# Designing a Minibinder Against a GreA/GreB Family Elongation Factor

Target, a GreA/GreB family elongation factor from Bradyrhizobium: MLPLPKITITASDYPRLEHIARVASRQGNADATFLMGEIDRAEIVPGDARDIETVVTIESWVTYWMNWPGPRNTVQLVWPEERTSDPAQISVLSPLGAALIGLRVGDQMPYFVAGCMNVVRVESVGRPEPILGKLFRKPGCANDQPADDDPGPTAA

Starting design, a 72-residue minibinder: SQLDAIIAMLIAGEKASDKQPMKVLRLYLSEEDLRILAEGKVKSKYYKKASEATKKRYRSLGKKVLAEVEAQ

Folding the sequences together gives this model.
Amino acid sequence: MLPLPKITITASDYPRLEHIARVASRQGNADATFLMGEIDRAEIVPGDARDIETVVTIESWVTYWMNWPGPRNTVQLVWPEERTSDPAQISVLSPLGAALIGLRVGDQMPYFVAGCMNVVRVESVGRPEPILGKLFRKPGCANDQPADDDPGPTAA
Amino acid sequence: SQLDAIIAMLIAGEKASDKQPMKVLRLYLSEEDLRILAEGKVKSKYYKKASEATKKRYRSLGKKVLAEVEAQ
């Protein structure tokens, strides 16, 4: 049995995160429903907790592996209403955003998009250095994941 | 609990195929969790609010995976 990591949420982010996830879940957003389940089991910590810089929080830049040893990508996690035209920004209520929030470096989280199970693994938290070998936008599950789905590789 | 989180994830992403959900159940649920699922005793509010068809589906999937584990 593989462990499912308990996510970590700062005390300052918790009220807003719980509220937006609950509202969106009641409106039928499946990713928000998943996120509510994670919030219900989350560890709540102060914003100055030890090693908080290794936790994926709102506004974090996150480098992650999709379906190890598959593609490595970097995104910025943002509040839904604060998302801009920057293609690297993802909403915390998106499938990928909901899977990443509150993970620590080294954590793995399964999530579904378009009926296909994917696993993200957090490599680092922080703005990345430029990477020469940008990978192709290919999902790992050929029959269960449409090619133009929101999660996965970015243009960053 | 991990059972509750996994069931919430599967219900949220539910599709017609059983293959992907069964893979998740095999990887992330203990034998005890599988027994709880097979008996329909899941405490998650997301499970309790699900349709009877969805509950029946996950009871059936729990029984299938539990039988695989017990055969080993």

Every structure and every binding outcome below is computed, not measured in an experiment.

## Helix 2 and the loop after it

The first variant changes V to L at position 24, in helix 2 of the binder. Predicted binding is improved, and this variant becomes the current lead. V24 sits against the target's F112 and M117; L24 keeps both and adds P110. A likely reason is that leucine stays nonpolar while reaching a little further over a nonpolar patch. Contacts elsewhere shift in both directions, though: binder residue Y46 gains a side-chain H-bond to the backbone of M36, while M9 and L10 lose F112. The share owed to P110 therefore stays open.

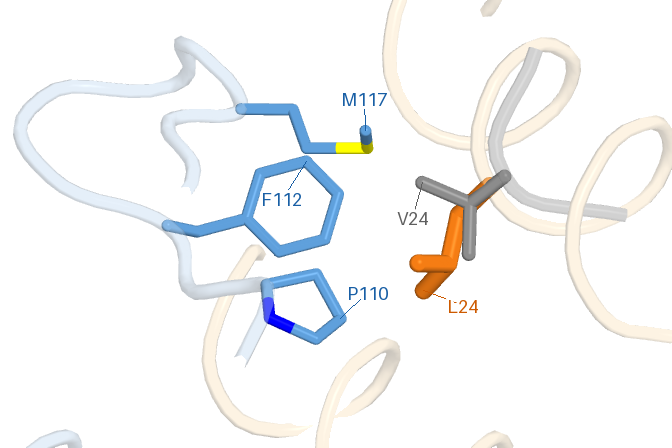
Close-up of V24L with target residues P110, F112 and M117; the old side chain is gray, the new one orange and the target blue. These views use one predicted model apiece and draw its polar contacts as dashes; the text goes by what most predictions agree on, which may be fewer bonds.

Next comes L to R at position 29, in the loop that follows helix 2. This variant is predicted to bind much worse, so the current lead stands. Both side chains make only marginal contact with the target's M1, so the contacts don't explain so large a drop. One possibility is that a long, charged side chain is a poor replacement for a nonpolar one here.

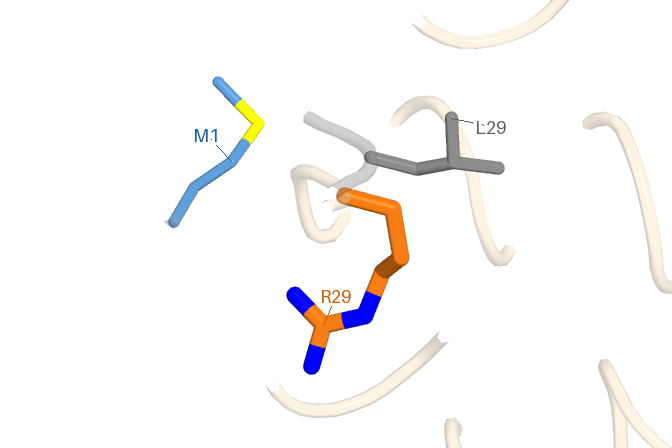
Close-up of L29R, with target residue M1.

The third variant returns to position 24 and changes L to A. Predicted binding is essentially unchanged, and L24 is kept. A24 touches only F112, giving up P110 and M117. In partial exchange, I6, M9 and L10 of the binder regain contacts with L4 and F112, while the Y46 H-bond to M36 disappears. These shifts may offset one another, and they suggest that the wider reach of L24 is not essential.

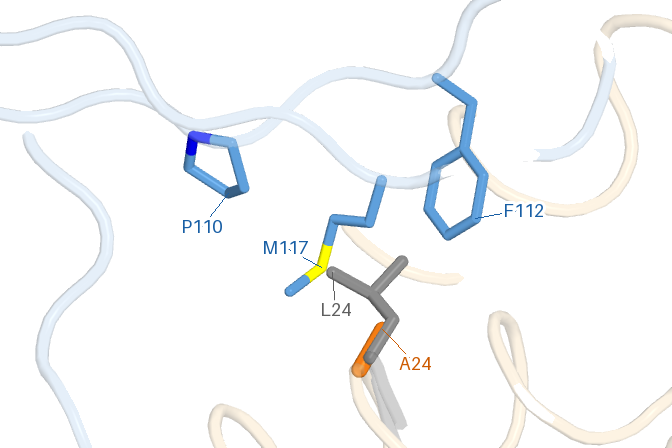
Close-up of L24A, with target residues P110, F112 and M117.

## Loops and the middle of helix 2

Position 15 lies in the loop between helices 1 and 2, where the variant changes K to F. Predicted binding stays about level, and the current lead is retained. K15 rests on the target's G115; F15 keeps that contact and adds F112. An aromatic ring suits a phenylalanine neighbor, but L24 loses M117 and Y46 loses an H-bond to the backbone of G37, which may cancel the gain.

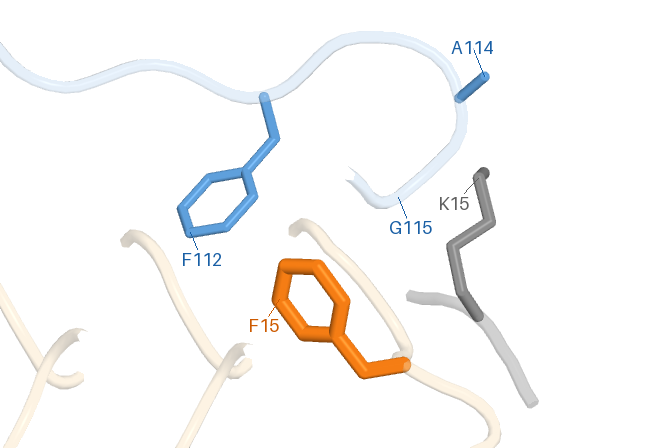
Close-up of K15F, with target residues F112, A114 and G115.

At position 50, in a loop beyond helix 4, the change is A to L. This variant is predicted to bind better than the current lead and takes its place. Neither side chain has a steady contact with the target. The one listed difference is that P21, in helix 2 of the binder, now meets F112. That is thin evidence, and the contacts leave the improvement largely unexplained.

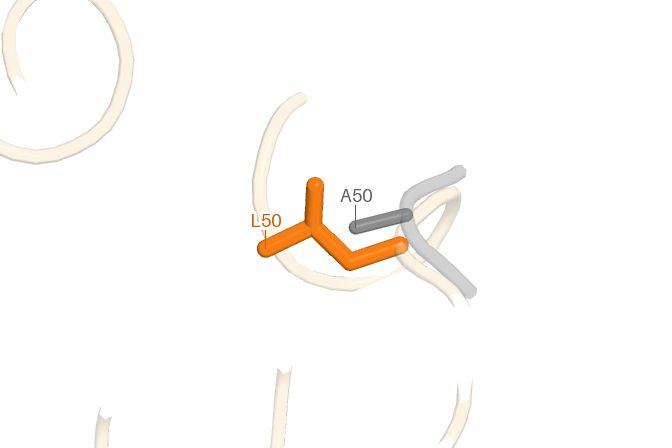
Close-up of A50L, where no target residue is close enough to be drawn.

The next variant changes K to R at position 23, in helix 2. It is predicted to bind about as well as the current lead, which remains in place. K23 lies against M117; R23 does the same and adds a side-chain H-bond to the backbone of M117. Both side chains are long and positively charged, so the swap is conservative, and the extra H-bond brings no predicted benefit.

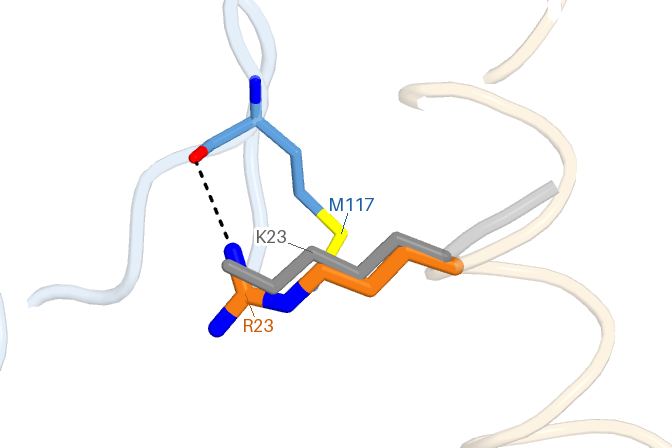
Close-up of K23R, with target residue M117.

L to R at position 29 now appears again, this time on the current lead carrying L24 and L50. Again it is predicted to weaken binding greatly, and L29 stays. R29 makes a firmer contact with M1 than L29 does, yet Q2 loses its side-chain H-bond to the backbone of L2, and L27 loses its packing against L2. The repeat supports the inference that a charged side chain is unwelcome at this position, even when it touches the target.

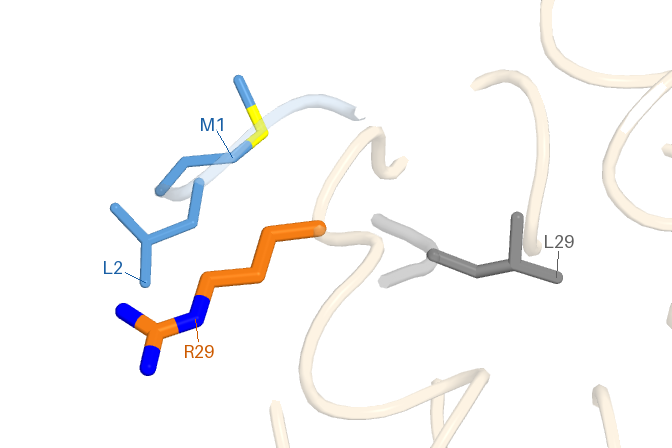
Close-up of L29R on the newer lead, with target residues M1 and L2.

## The face of helix 1 and the tyrosine of helix 2

Position 12 is in helix 1, and the variant changes A to I. Predicted binding is greatly reduced, so A12 is kept. A12 touches only the target's A30, whereas I12 also reaches F34 and F112. Meanwhile I11 loses T33, and both A16 and P21 lose F112. The likely reason is bulk: the larger side chain gains contacts of its own while its neighbors lose theirs.

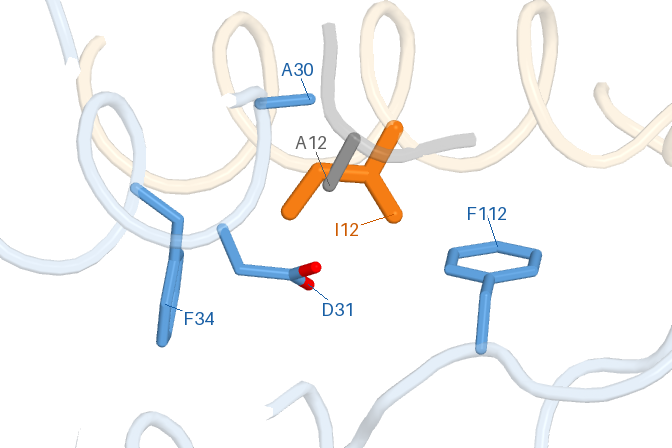
Close-up of A12I, with target residues A30, D31, F34 and F112.

In helix 2, the next variant changes Y to F at position 28, removing just a hydroxyl group. It is predicted to bind worse, and Y28 stays in the current lead. Y28 packs against L2, L4 and P110; F28 keeps all three and adds P3. Nonpolar contact is therefore not what is lost. The polar hydroxyl seems to matter, though no H-bond from it to the target is seen. Side-chain H-bonds from Q2 to the backbone of L4 and from Y46 to that of M36 also vanish.

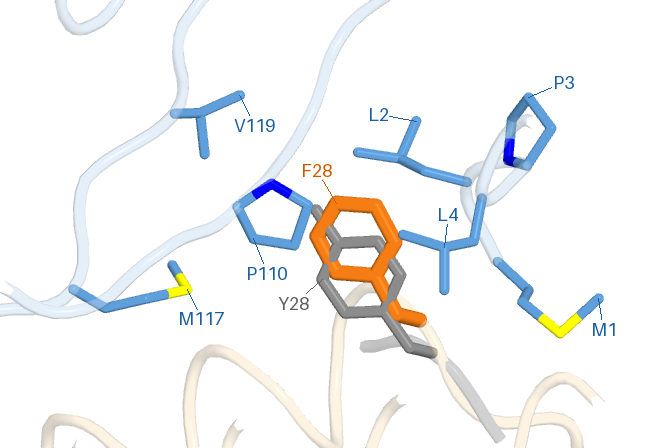
Close-up of Y28F, with target residues M1, L2, P3, L4, P110, M117 and V119.

Back in helix 1, the change is G to A at position 13. Predicted binding is unchanged to any meaningful degree, and the current lead keeps G13. The glycine only grazes F112, while A13 settles against it. A16 and P21 both give up F112, so the small added methyl group may simply replace contacts made by its neighbors.

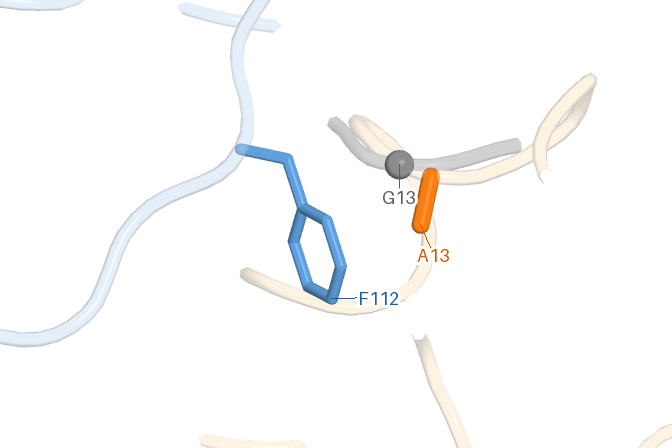
Close-up of G13A, with target residue F112.

Position 28 is tested once more, now with Y to N. Here the variant is predicted to bind far more weakly, and the tyrosine remains. N28 has only faint contact with M1, L2, L4 and P110, where Y28 packs firmly on the last three. Asparagine is smaller, polar and has no aromatic ring, so it is a poor match for this nonpolar surface. Q2 and L27 lose contacts with L2 as well.

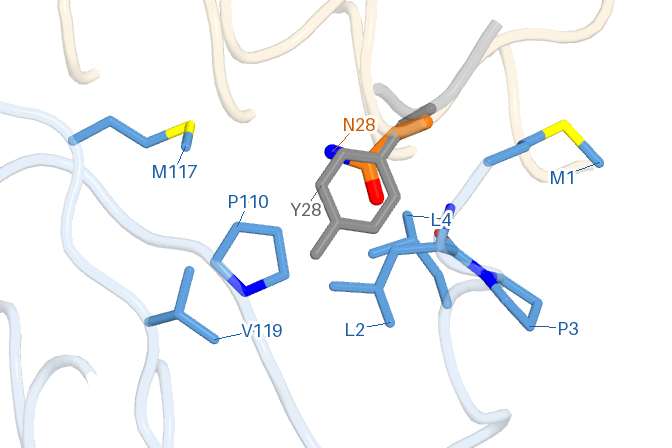
Close-up of Y28N, with target residues M1, L2, P3, L4, P110, M117 and V119.

## Along helix 1 and across to helix 4

The variant at position 8, in helix 1, changes A to P. It is predicted to strengthen binding and becomes the current lead. A8 has slight contact with T33, F34 and G37; P8 packs clearly on G37, and A5 now reaches R41. Proline is compact and nonpolar, which may suit the space beside a glycine. The gain comes despite the loss of the Y46 H-bond to the backbone of G37.

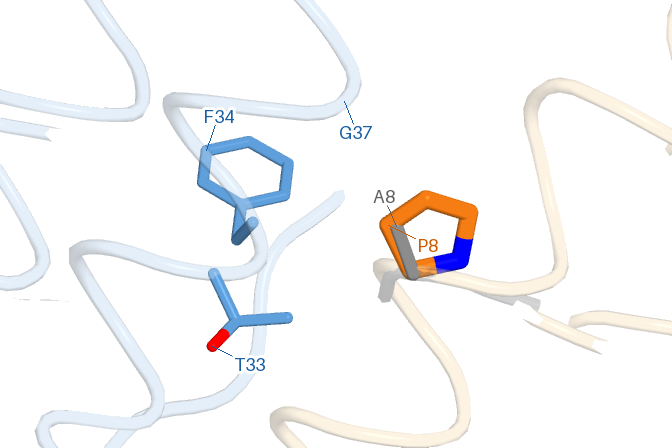
Close-up of A8P, with target residues T33, F34 and G37.

One position along, the change is M to I at position 9. This variant is predicted to bind about equally well, and M9 is carried on. M9 packs on L4, F34 and P110; I9 keeps all three and adds F112, while L24 loses F112. Both side chains are nonpolar, which probably explains why either is accepted.

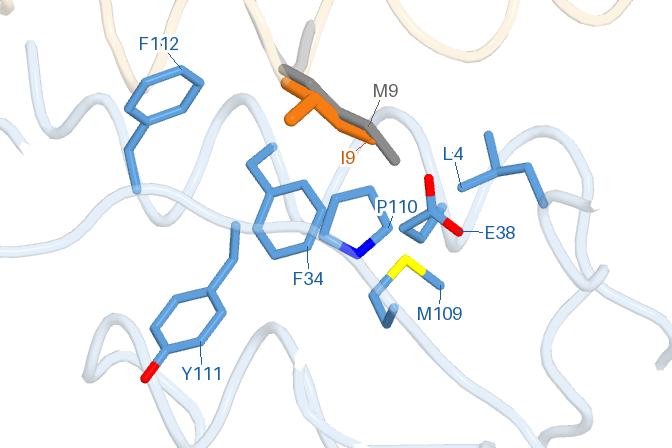
Close-up of M9I, with target residues L4, F34, E38, M109, P110, Y111 and F112.

Position 8 is then changed from P to L. Predicted binding is much reduced, and P8 stays. L8 holds on to G37 and adds T33 and F34, but I11 loses T33, K45 loses its salt bridge with D40, and Y46 loses G37. Leucine is as nonpolar as proline but larger, so size is the likelier problem.

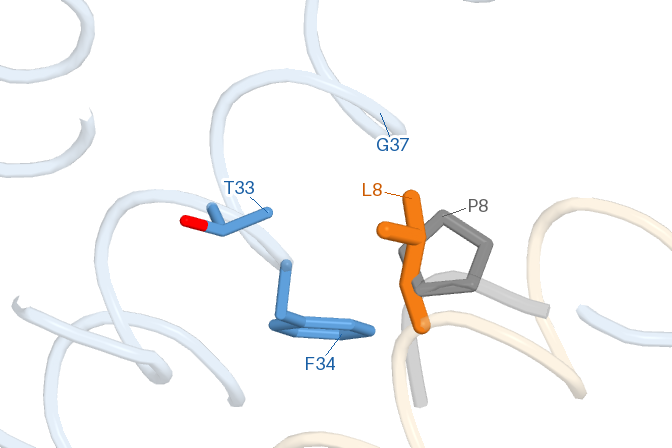
Close-up of P8L, with target residues T33, F34 and G37.

At position 12 the variant now changes A to L. It is predicted to bind far worse than the current lead, which is unchanged. L12 touches A30, D31, F34 and F112 where A12 touches A30 alone. As with isoleucine, more contact accompanies weaker predicted binding, which again points to a lack of room for a large side chain.

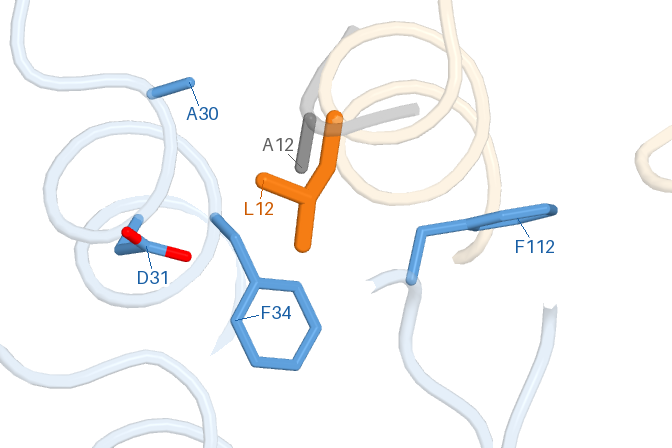
Close-up of A12L, with target residues A30, D31, F34 and F112.

The change at position 6, also in helix 1, is I to L. Predicted binding holds steady, and I6 is retained. Either residue only brushes L4, and the two are nonpolar side chains of equal size, so little difference is expected.

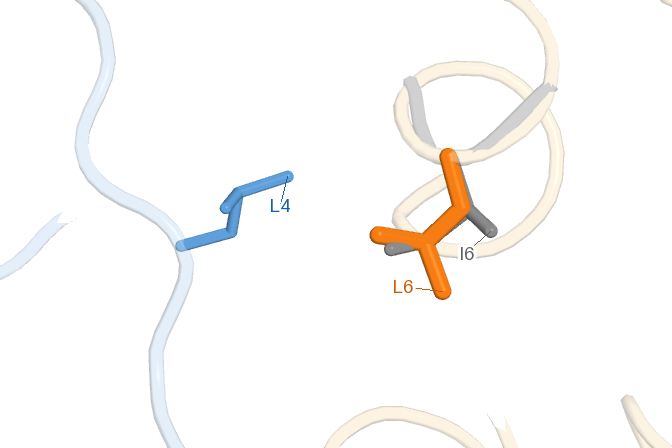
Close-up of I6L, with target residue L4.

The variant at position 45, in helix 4, changes K to E. It is predicted to bind about as tightly as the current lead, and K45 stays. K45 forms a salt bridge with D40; E45, which carries the same negative charge as D40, has no steady contact. The salt bridge apparently contributes little to predicted binding.

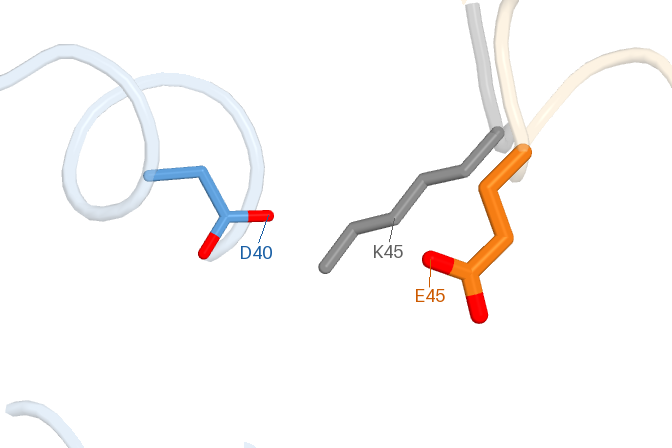
Close-up of K45E, with target residue D40.

## The final design

The best design carries three changes from the start, V24L, A50L and A8P, and is predicted to bind much better than the starting design.

Final design: SQLDAIIPMLIAGEKASDKQPMKLLRLYLSEEDLRILAEGKVKSKYYKKLSEATKKRYRSLGKKVLAEVEAQ

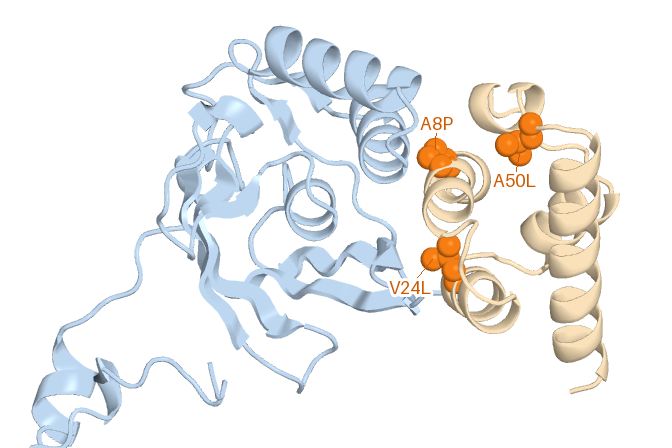
The whole final complex, with the target pale blue, the binder pale orange and the side chains that differ from the start as orange spheres.

## What this target wants from a binder

The predictions favor a binder that lays helices 1 and 2 against a largely nonpolar surface, formed by L2, L4, F34, P110, F112 and M117 of the target.

Position 28 has the clearest demands. Tyrosine is favored: losing the hydroxyl costs something, and losing the ring as well costs far more. Position 12 calls for a small side chain, since alanine far outperforms isoleucine and leucine. Position 8 favors compact proline over both alanine and the larger leucine. At position 29, leucine is strongly preferred to arginine, although its direct contact is slight.

Other positions are more forgiving. Leucine at 24 improves on valine, yet alanine does about as well as leucine. Positions 6 and 9 accept either nonpolar side chain tried, 13 accepts glycine or alanine, 15 accepts lysine or phenylalanine, and 23 accepts lysine or arginine. At 45, even reversing the charge makes little difference. Leucine at 50 is favored for reasons the contacts don't show.

Q2, Q20, L27 and Y46 also contact the target in the final model, but no variant changes them, so their importance is untested.

What the predictions advise against is bulk at 8 or 12, arginine at 29, and a small polar residue at 28. They also caution against counting contacts: I12, L12 and L8 all touch more of the target than the residues they replace, and all are predicted to bind much worse.